Designing a minibinder against a phage XkdN-like protein

We start with a 63-residue minibinder whose two helices lie against a mostly helical surface of our target, a phage XkdN-like protein from Bacillota.

Target sequence: MDMKMFLKGKAQNLPEVETIITERYLDENGKAIPFKFKAIPSKMIDEIKRDCTKNIYHKGQKIEKFDQERFVAKVAVETTTFPNFKDGELLESYSCVDPVDLAHEILSLPGEYTTWVEEAFKTNGFDDKFEDLVADAKN

Starting design: NEEEIEAIREQEAFFKRMKRLLEENEDEAGSREDELFLAFFNAMISYNRRMRKELEEEERRRR

Co-folded model of the target and the binder:
């Protein structure tokens, strides 16, 4: 068997999932508008982690400072295919430049924001271990 | 808003418990998956604590 099915463009599309995150945004029929999520490449998660890590020098030593809140927010933004937190019109509507700030504005209730990040992380493929931990935490 | 503050406190406590369970169940330090879970739990603990403190300050000011 040759390796042709590993050529660029041959991979199957990743599934897109829908989840209700908040009921504060309704369609014309008065129904909650689902958020849509799609897993992102592992390489992109690594790039985001590097973007959220700063080098600080203390007494001549290099110390890495990792901004964990920003990291999870950026992963969630990239994982969310709808709504598009990078949309220019949406950003202008909230007077935001940074998609992370827009996410905080749209999901301004702490429960909404927490659920959003959780669903985004589940979509990126570590759902089984997460659910095991949730079950243990509730027992 | 006492109800909101309590809900946020419960979320903070939940993620602290998840973090503790992750740390207790480590079979290998530094695994990529565990590192991602830890970042997520720490971020949610920090976020919910900050939101709770902001709401508590707002309640103090409305007196």
């Amino acid at each position: 068997m040759d390796m042709k099915m590993f050529l660029k463009g041959k991979a199957q599309n990743l599934p897109e999932v829908e989840t209700i995150i908040t009921e504060r945004y309704l369609d014309e029929n008065g129904k909650a508008i689902p958020f849509k999520f799609k897993a992102i490449p592992s390489k992109m998660i690594d790039e985001i982690k590097r973007d959220c890590t700063k080098n600080i020098y203390h007494k001549g030593q290099k110390i890495e400072k990792f901004d964990q809140e920003r990291f999870v927010a950026k992963v969630a933004v990239e994982t969310t295919t709808f709504p598009n937190f990078k949309d220019g019109e949406l950003l202008e509507s909230y007077s935001c430049v940074d998609p992370v700030d827009l996410a905080h504005e749209i999901l301004s209730l702490p429960g909404e924001y927490t659920t959003w990040v959780e669903e985004a992380f589940k979509t990126n493929g570590f759902d089984d271990k997460f659910e095991d931990l949730v079950a243990d935490a509730k027992n | 808003n006492e109800e909101e503050i309590e809900a946020i406190r419960e979320q903070e406590a939940f993620f602290k418990r998840m973090k503790r369970l992750l740390e207790e169940n480590e079979d290998e330090a530094g695994s990529r998956e565990d590192e991602l879970f830890l970042a997520f739990f720490n971020a949610m603990i920090s976020y919910n604590r900050r939101m709770r403190k902001e709401l508590e300050e707002e309640e103090r000011r409305r007196r």

The binder's second helix supplies most of the interface, with hydrophobic side chains along its middle and salt bridges toward either end. Its first helix reaches from the target's Pro110 to Ala137. All structures and binding effects here are computed, and experiments would be needed to confirm them. We compare each mutant with the parent, the best design so far.

1. We begin with F14Q and F40D. In helix 1, Phe14 touches the target's Val134 and Ala137; in helix 2, Phe40 sits against the target's Val117, Glu118, Phe121 and Phe130. Probably, these mutations leave the binder holding far less tightly, according to the prediction. The mutant cannot be placed reliably, so we have no new contacts to read. Burying a carboxylate among hydrophobic groups, beside a glutamate, is a plausible cause.

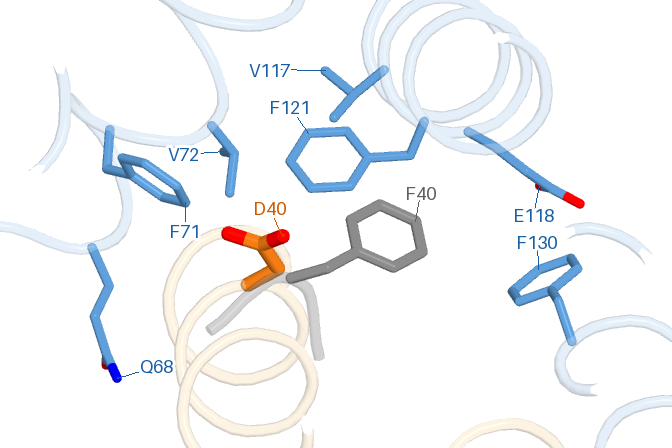
F40D laid onto the parent's pose, with the old side chain gray, the new one orange, and target residues including Val117, Glu118 and Phe121 blue. In every panel, a dashed line is a polar contact in that particular model; the discussion ignores those that don't recur across predictions.

2. L36W and Y47H both alter helix 2, where Leu36 meets the target's Phe71 and Tyr47 meets its His104, Pro110 and Tyr113. With these in place, the binder is predicted to underperform the parent. Tryptophan reaches the target's Ile45 and Phe126 as well, but histidine keeps only Tyr113. The smaller ring may give up more than tryptophan adds.

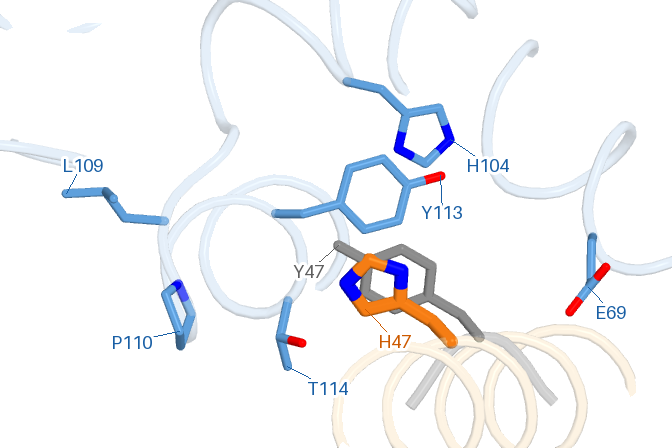
Y47H beside the target's His104, Pro110 and Tyr113.

3. Next come L22D and F37D. Leu22 grazes the target's Lys129 and Leu133, while Phe37 rests on its Phe126, Lys129 and Phe130. Predicted binding afterward: greatly reduced. No dependable pose emerges. Despite the nearby lysine, this patch is probably too oily to repay stripping water from two aspartates.

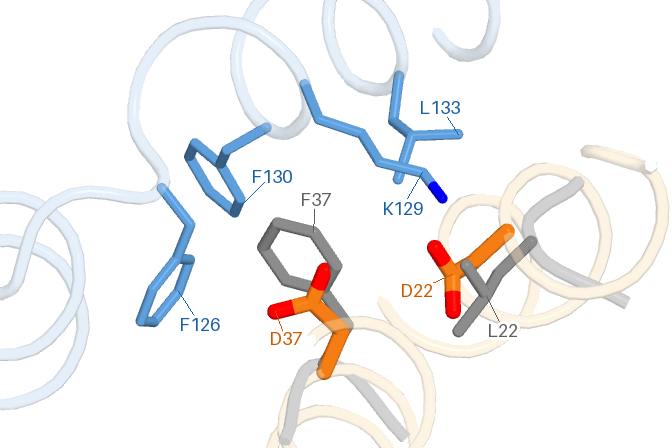
F37D and L22D laid onto the parent's pose, near the target's Phe126, Lys129, Phe130 and Leu133.

4. R32D replaces an arginine that forms a salt bridge with the target's Asp46 and a hydrogen bond to its Ser42 backbone; F40L shrinks the central ring facing its Phe121. The pair probably leaves predicted binding about as tight. Aspartate makes no lasting contact, while leucine touches the target's Val72 and Phe121. Apparently the arginine's links are dispensable, and a smaller hydrophobic residue serves at binder position 40.

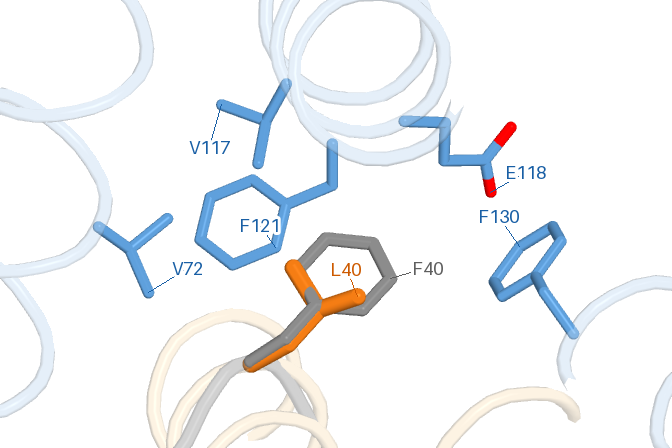
F40L among the target's Val72, Val117 and Phe121.

5. R32E revisits that arginine, together with F15N, where Phe15 leans on the target's Thr114. With both in place, the binder is expected to fall far short of the parent. Neither new side chain holds a steady contact. Since the previous mutant tolerates an acid at position 32, suspicion falls on losing the hydrophobic ring of Phe15, though that change is not isolated.

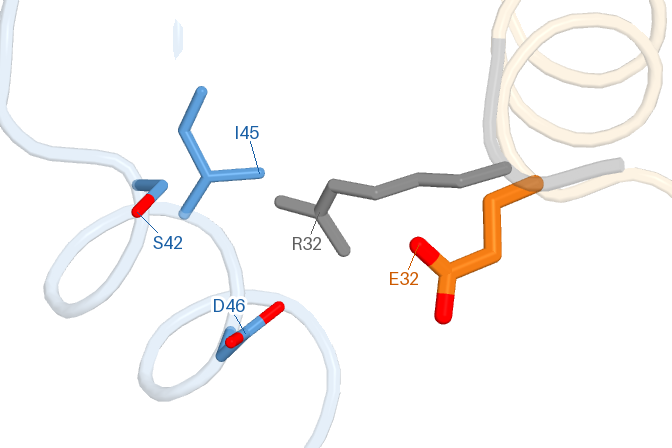
R32E near the target's Ser42, Ile45 and Asp46.

6. Now take L21A and M44L. Leu21 contacts the target's Asp136 and Ala137, and Met44 its Thr114 and Val117. Computed binding after these mutations: improved, so this mutant becomes the parent. Alanine only skims the surface, leucine keeps methionine's partners, and the binder's Glu33 gains a salt bridge to the target's Lys129. The less flexible leucine may fill the same space at lower cost, but either mutation could be responsible.

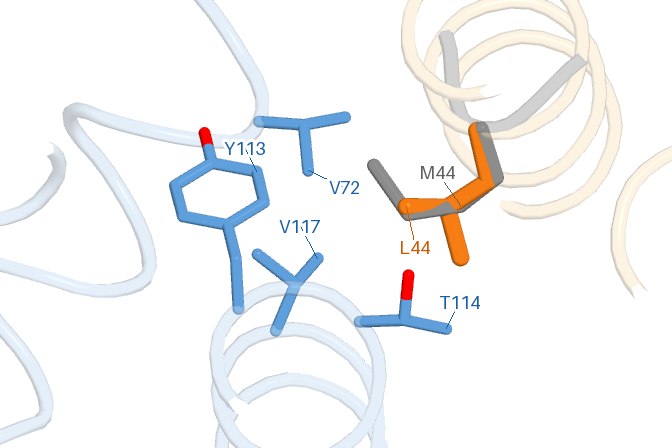
M44L against the target's Thr114 and Val117.

7. M18A and L36G trim both helices. Met18 lies on the target's Phe130, Leu133 and Val134, and Leu36 now on its Ile45, Phe71 and Phe126. Most likely, the pair leaves modelled binding far weaker. Both replacements scarcely reach the target. Two hydrophobic patches are presumably left underfilled, and glycine may also destabilize its helix.

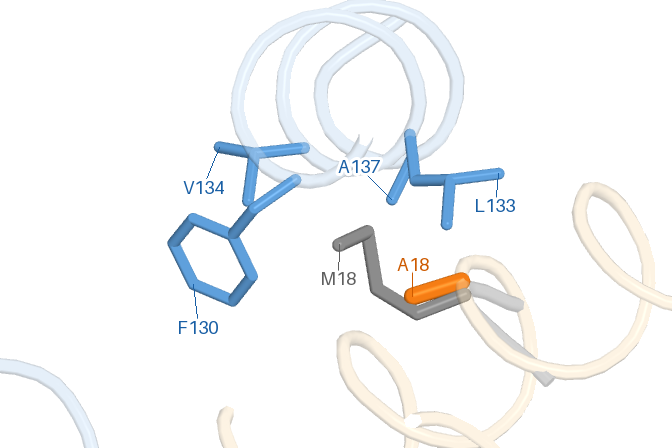
M18A facing the target's Phe130, Leu133 and Val134.

8. M18L changes the same methionine, while A39I enlarges an alanine facing the target's Phe66 and Phe71. With these in place, the binder is predicted to outperform the parent, and we carry both forward. Each new residue keeps its predecessor's partners, so the contacts alone do not explain the gain. Isoleucine may fit more snugly against the rings, and leucine may lose less freedom on binding.

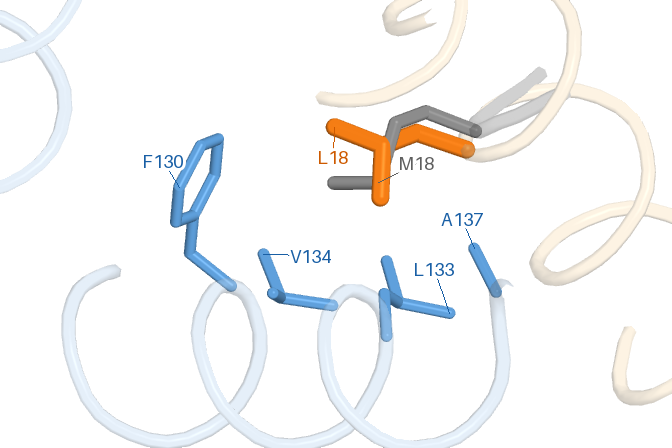
M18L beside the target's Phe130, Leu133 and Val134.

9. We turn to E35Q and L44F. Glu35 pairs with the target's Lys49, and Leu44 sits on its Thr114 and Val117. Expected binding afterward: sharply reduced. Glutamine loses the salt bridge, phenylalanine shifts to the target's Val117 and Glu118, and the binder's Asn48 loses its hydrogen bond to target Thr114. The ring may be too bulky, though the missing charge could matter too.

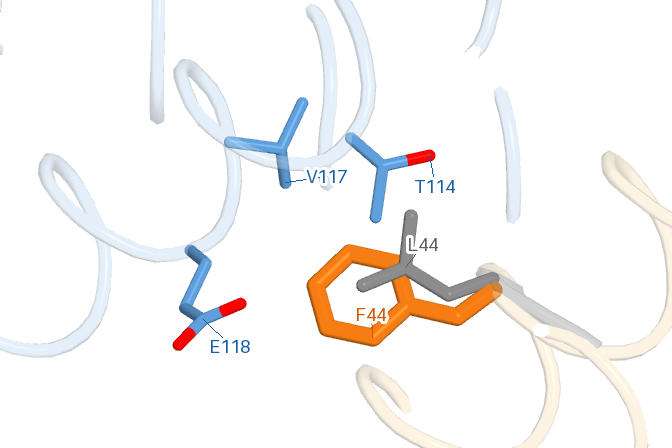
L44F near the target's Thr114, Val117 and Glu118.

10. F37L and F40L replace two rings that share the target's Phe121 and Phe130. They probably leave the binder holding about as tightly in the model. Leu37 retains the target's Phe126 and Lys129, and Leu40 only Phe121. The footprint shrinks, yet leucine seems to cover enough of the hydrophobic surface.

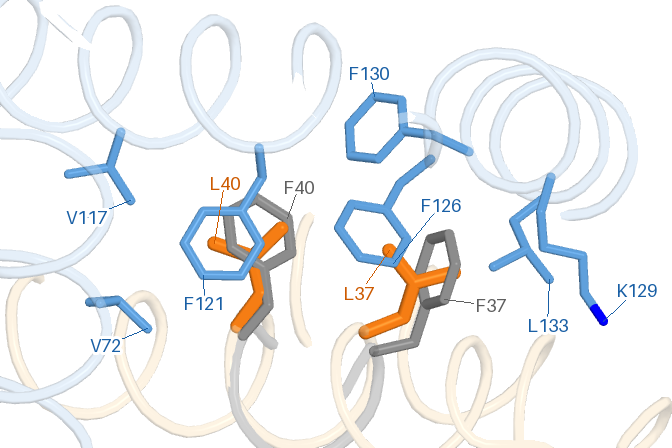
F37L and F40L among the target's Phe121, Phe126, Lys129 and Phe130.

11. Here F37L, at the target's phenylalanine cluster, comes with L55A, late in helix 2 and off the interface. With both in place, the binder roughly matches the parent in predicted affinity. Leu37 again touches the target's Phe126 and Lys129, and Ala55 has no steady partner. This is cleaner evidence that position 37 need not be aromatic.

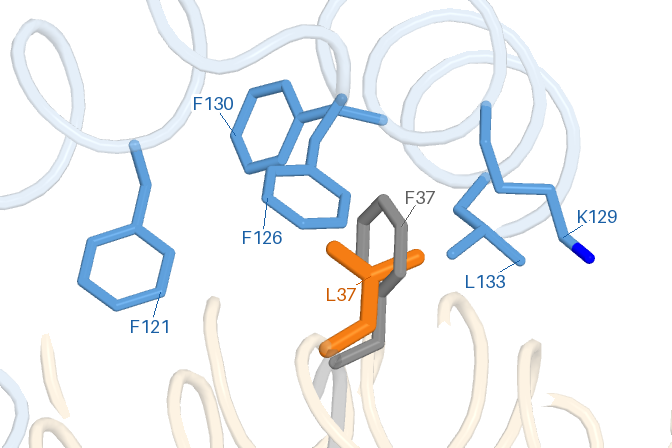
F37L beside the target's Phe126, Lys129 and Phe130.

12. Consider F14R and L36I. In this parent, Phe14 only brushes the target's Val134, and Leu36 touches its Phe71 and Phe126. Computed binding after the pair: essentially unchanged. Arginine forms a salt bridge with the target's Glu118, and isoleucine trades Phe71 for Phe121. Lost contacts with the target's Thr114 may offset any benefit.

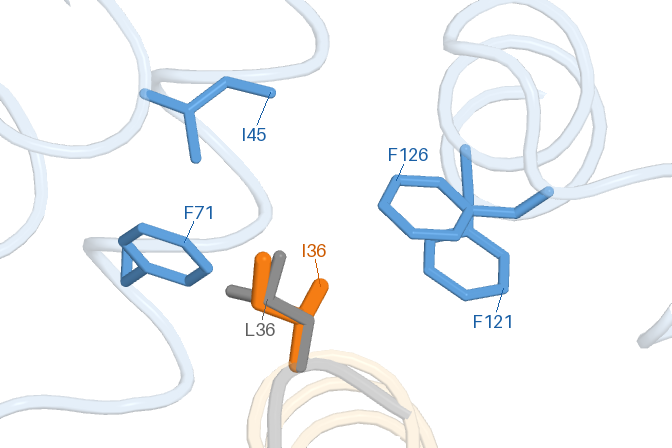
L36I among the target's Phe71, Phe121 and Phe126.

13. E24R reverses a charge in helix 1 that has no steady partner, and F37L again removes the ring from the phenylalanine cluster. Probably, predicted binding stays about as tight. Arg24 pairs with the target's Asp136 and Leu37 sits as before, but the binder's Glu33 loses its bridge to target Lys129. We may simply be exchanging one ion pair for another.

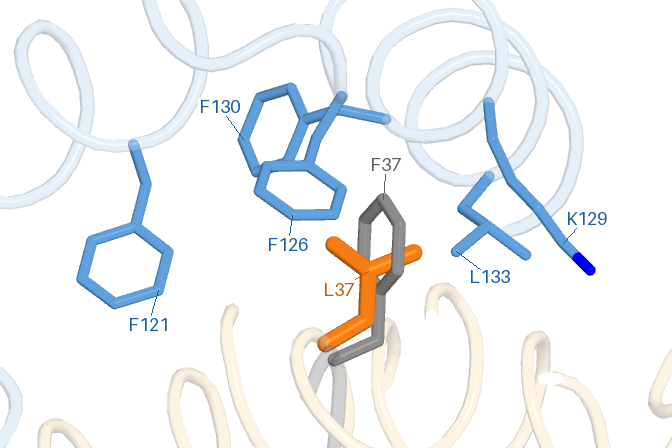
F37L near the target's Phe121, Phe126 and Lys129.

14. L18I and L44M alter two leucines, the first on the target's Phe130, Leu133 and Val134, the second on its Thr114 and Val117. With these in place, the binder is computed to underperform the parent. Isoleucine keeps only Leu133, while methionine keeps both partners. Branching next to the backbone may suit position 18 poorly, and methionine's flexibility may add a cost.

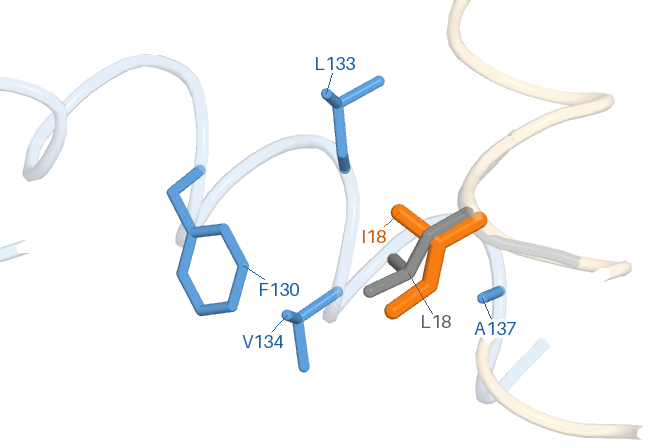
L18I facing the target's Phe130, Leu133 and Val134.

15. E3A and E26A remove glutamates in helix 1 and the connecting loop, neither in steady contact with the target. Predicted binding afterward: about the same. The alanines also stay clear of the interface, which likely explains the indifference.

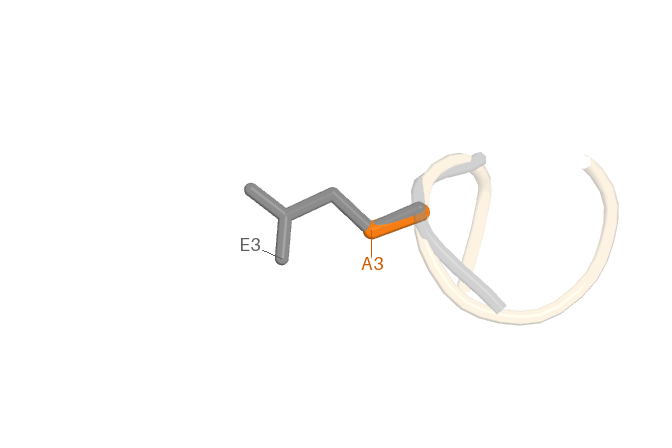
E3A, with no target residue close enough to draw.

16. F14R replaces the ring grazing the target's Val134, and F40L the ring on its Val117, Glu118, Phe121 and Phe130. Together they probably leave modelled binding about as tight. Arginine again bridges to the target's Glu118, while leucine retains only Phe121. A surface salt bridge competes with water, so it may add little.

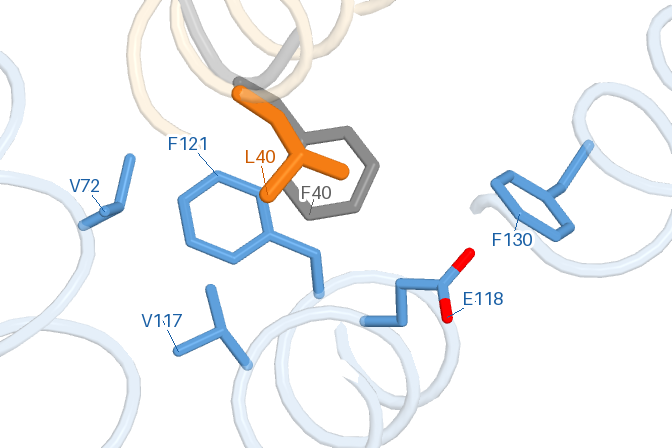
F40L beside the target's Val117, Phe121 and Phe130.

Our best design is therefore mutant 8, which carries M18L, L21A, A39I and M44L and is predicted, with a confidently modelled interface, to bind far better than the start.

Final sequence: NEEEIEAIREQEAFFKRLKRALEENEDEAGSREDELFLIFFNALISYNRRMRKELEEEERRRR

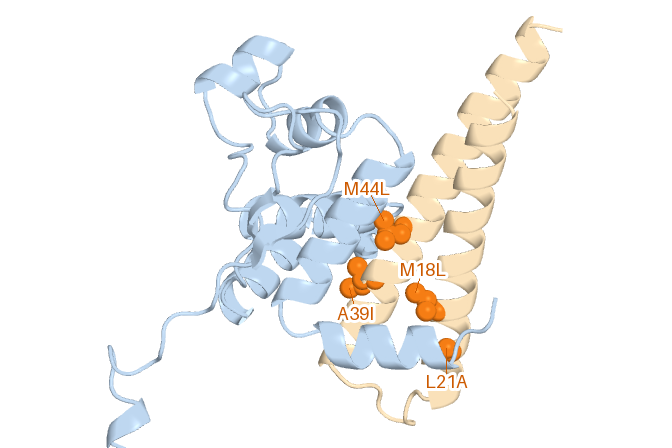
The final complex, with the target pale blue, the binder pale orange, and side chains that differ from the start as orange spheres.

So what does this target want? The predictions favor a well-fitted hydrophobic face: binder Leu18 against the target's Phe130, Leu133 and Val134, Ile39 against its Phe66 and Phe71, and Leu44 against its Thr114 and Val117. Alanine suffices at binder position 21. Positions 37 and 40 accept phenylalanine or leucine, and position 36 leucine or isoleucine. The binder's Phe15, Glu35 and Tyr47 look worth keeping, whereas extra salt bridges bring no evident gain.

Because the mutations come in pairs, these individual preferences remain inferences. With that caution, the predictions argue against putting aspartate into the hydrophobic face, cutting positions 18 and 36 down to alanine and glycine, or placing isoleucine at 18 or a bulky ring at 44.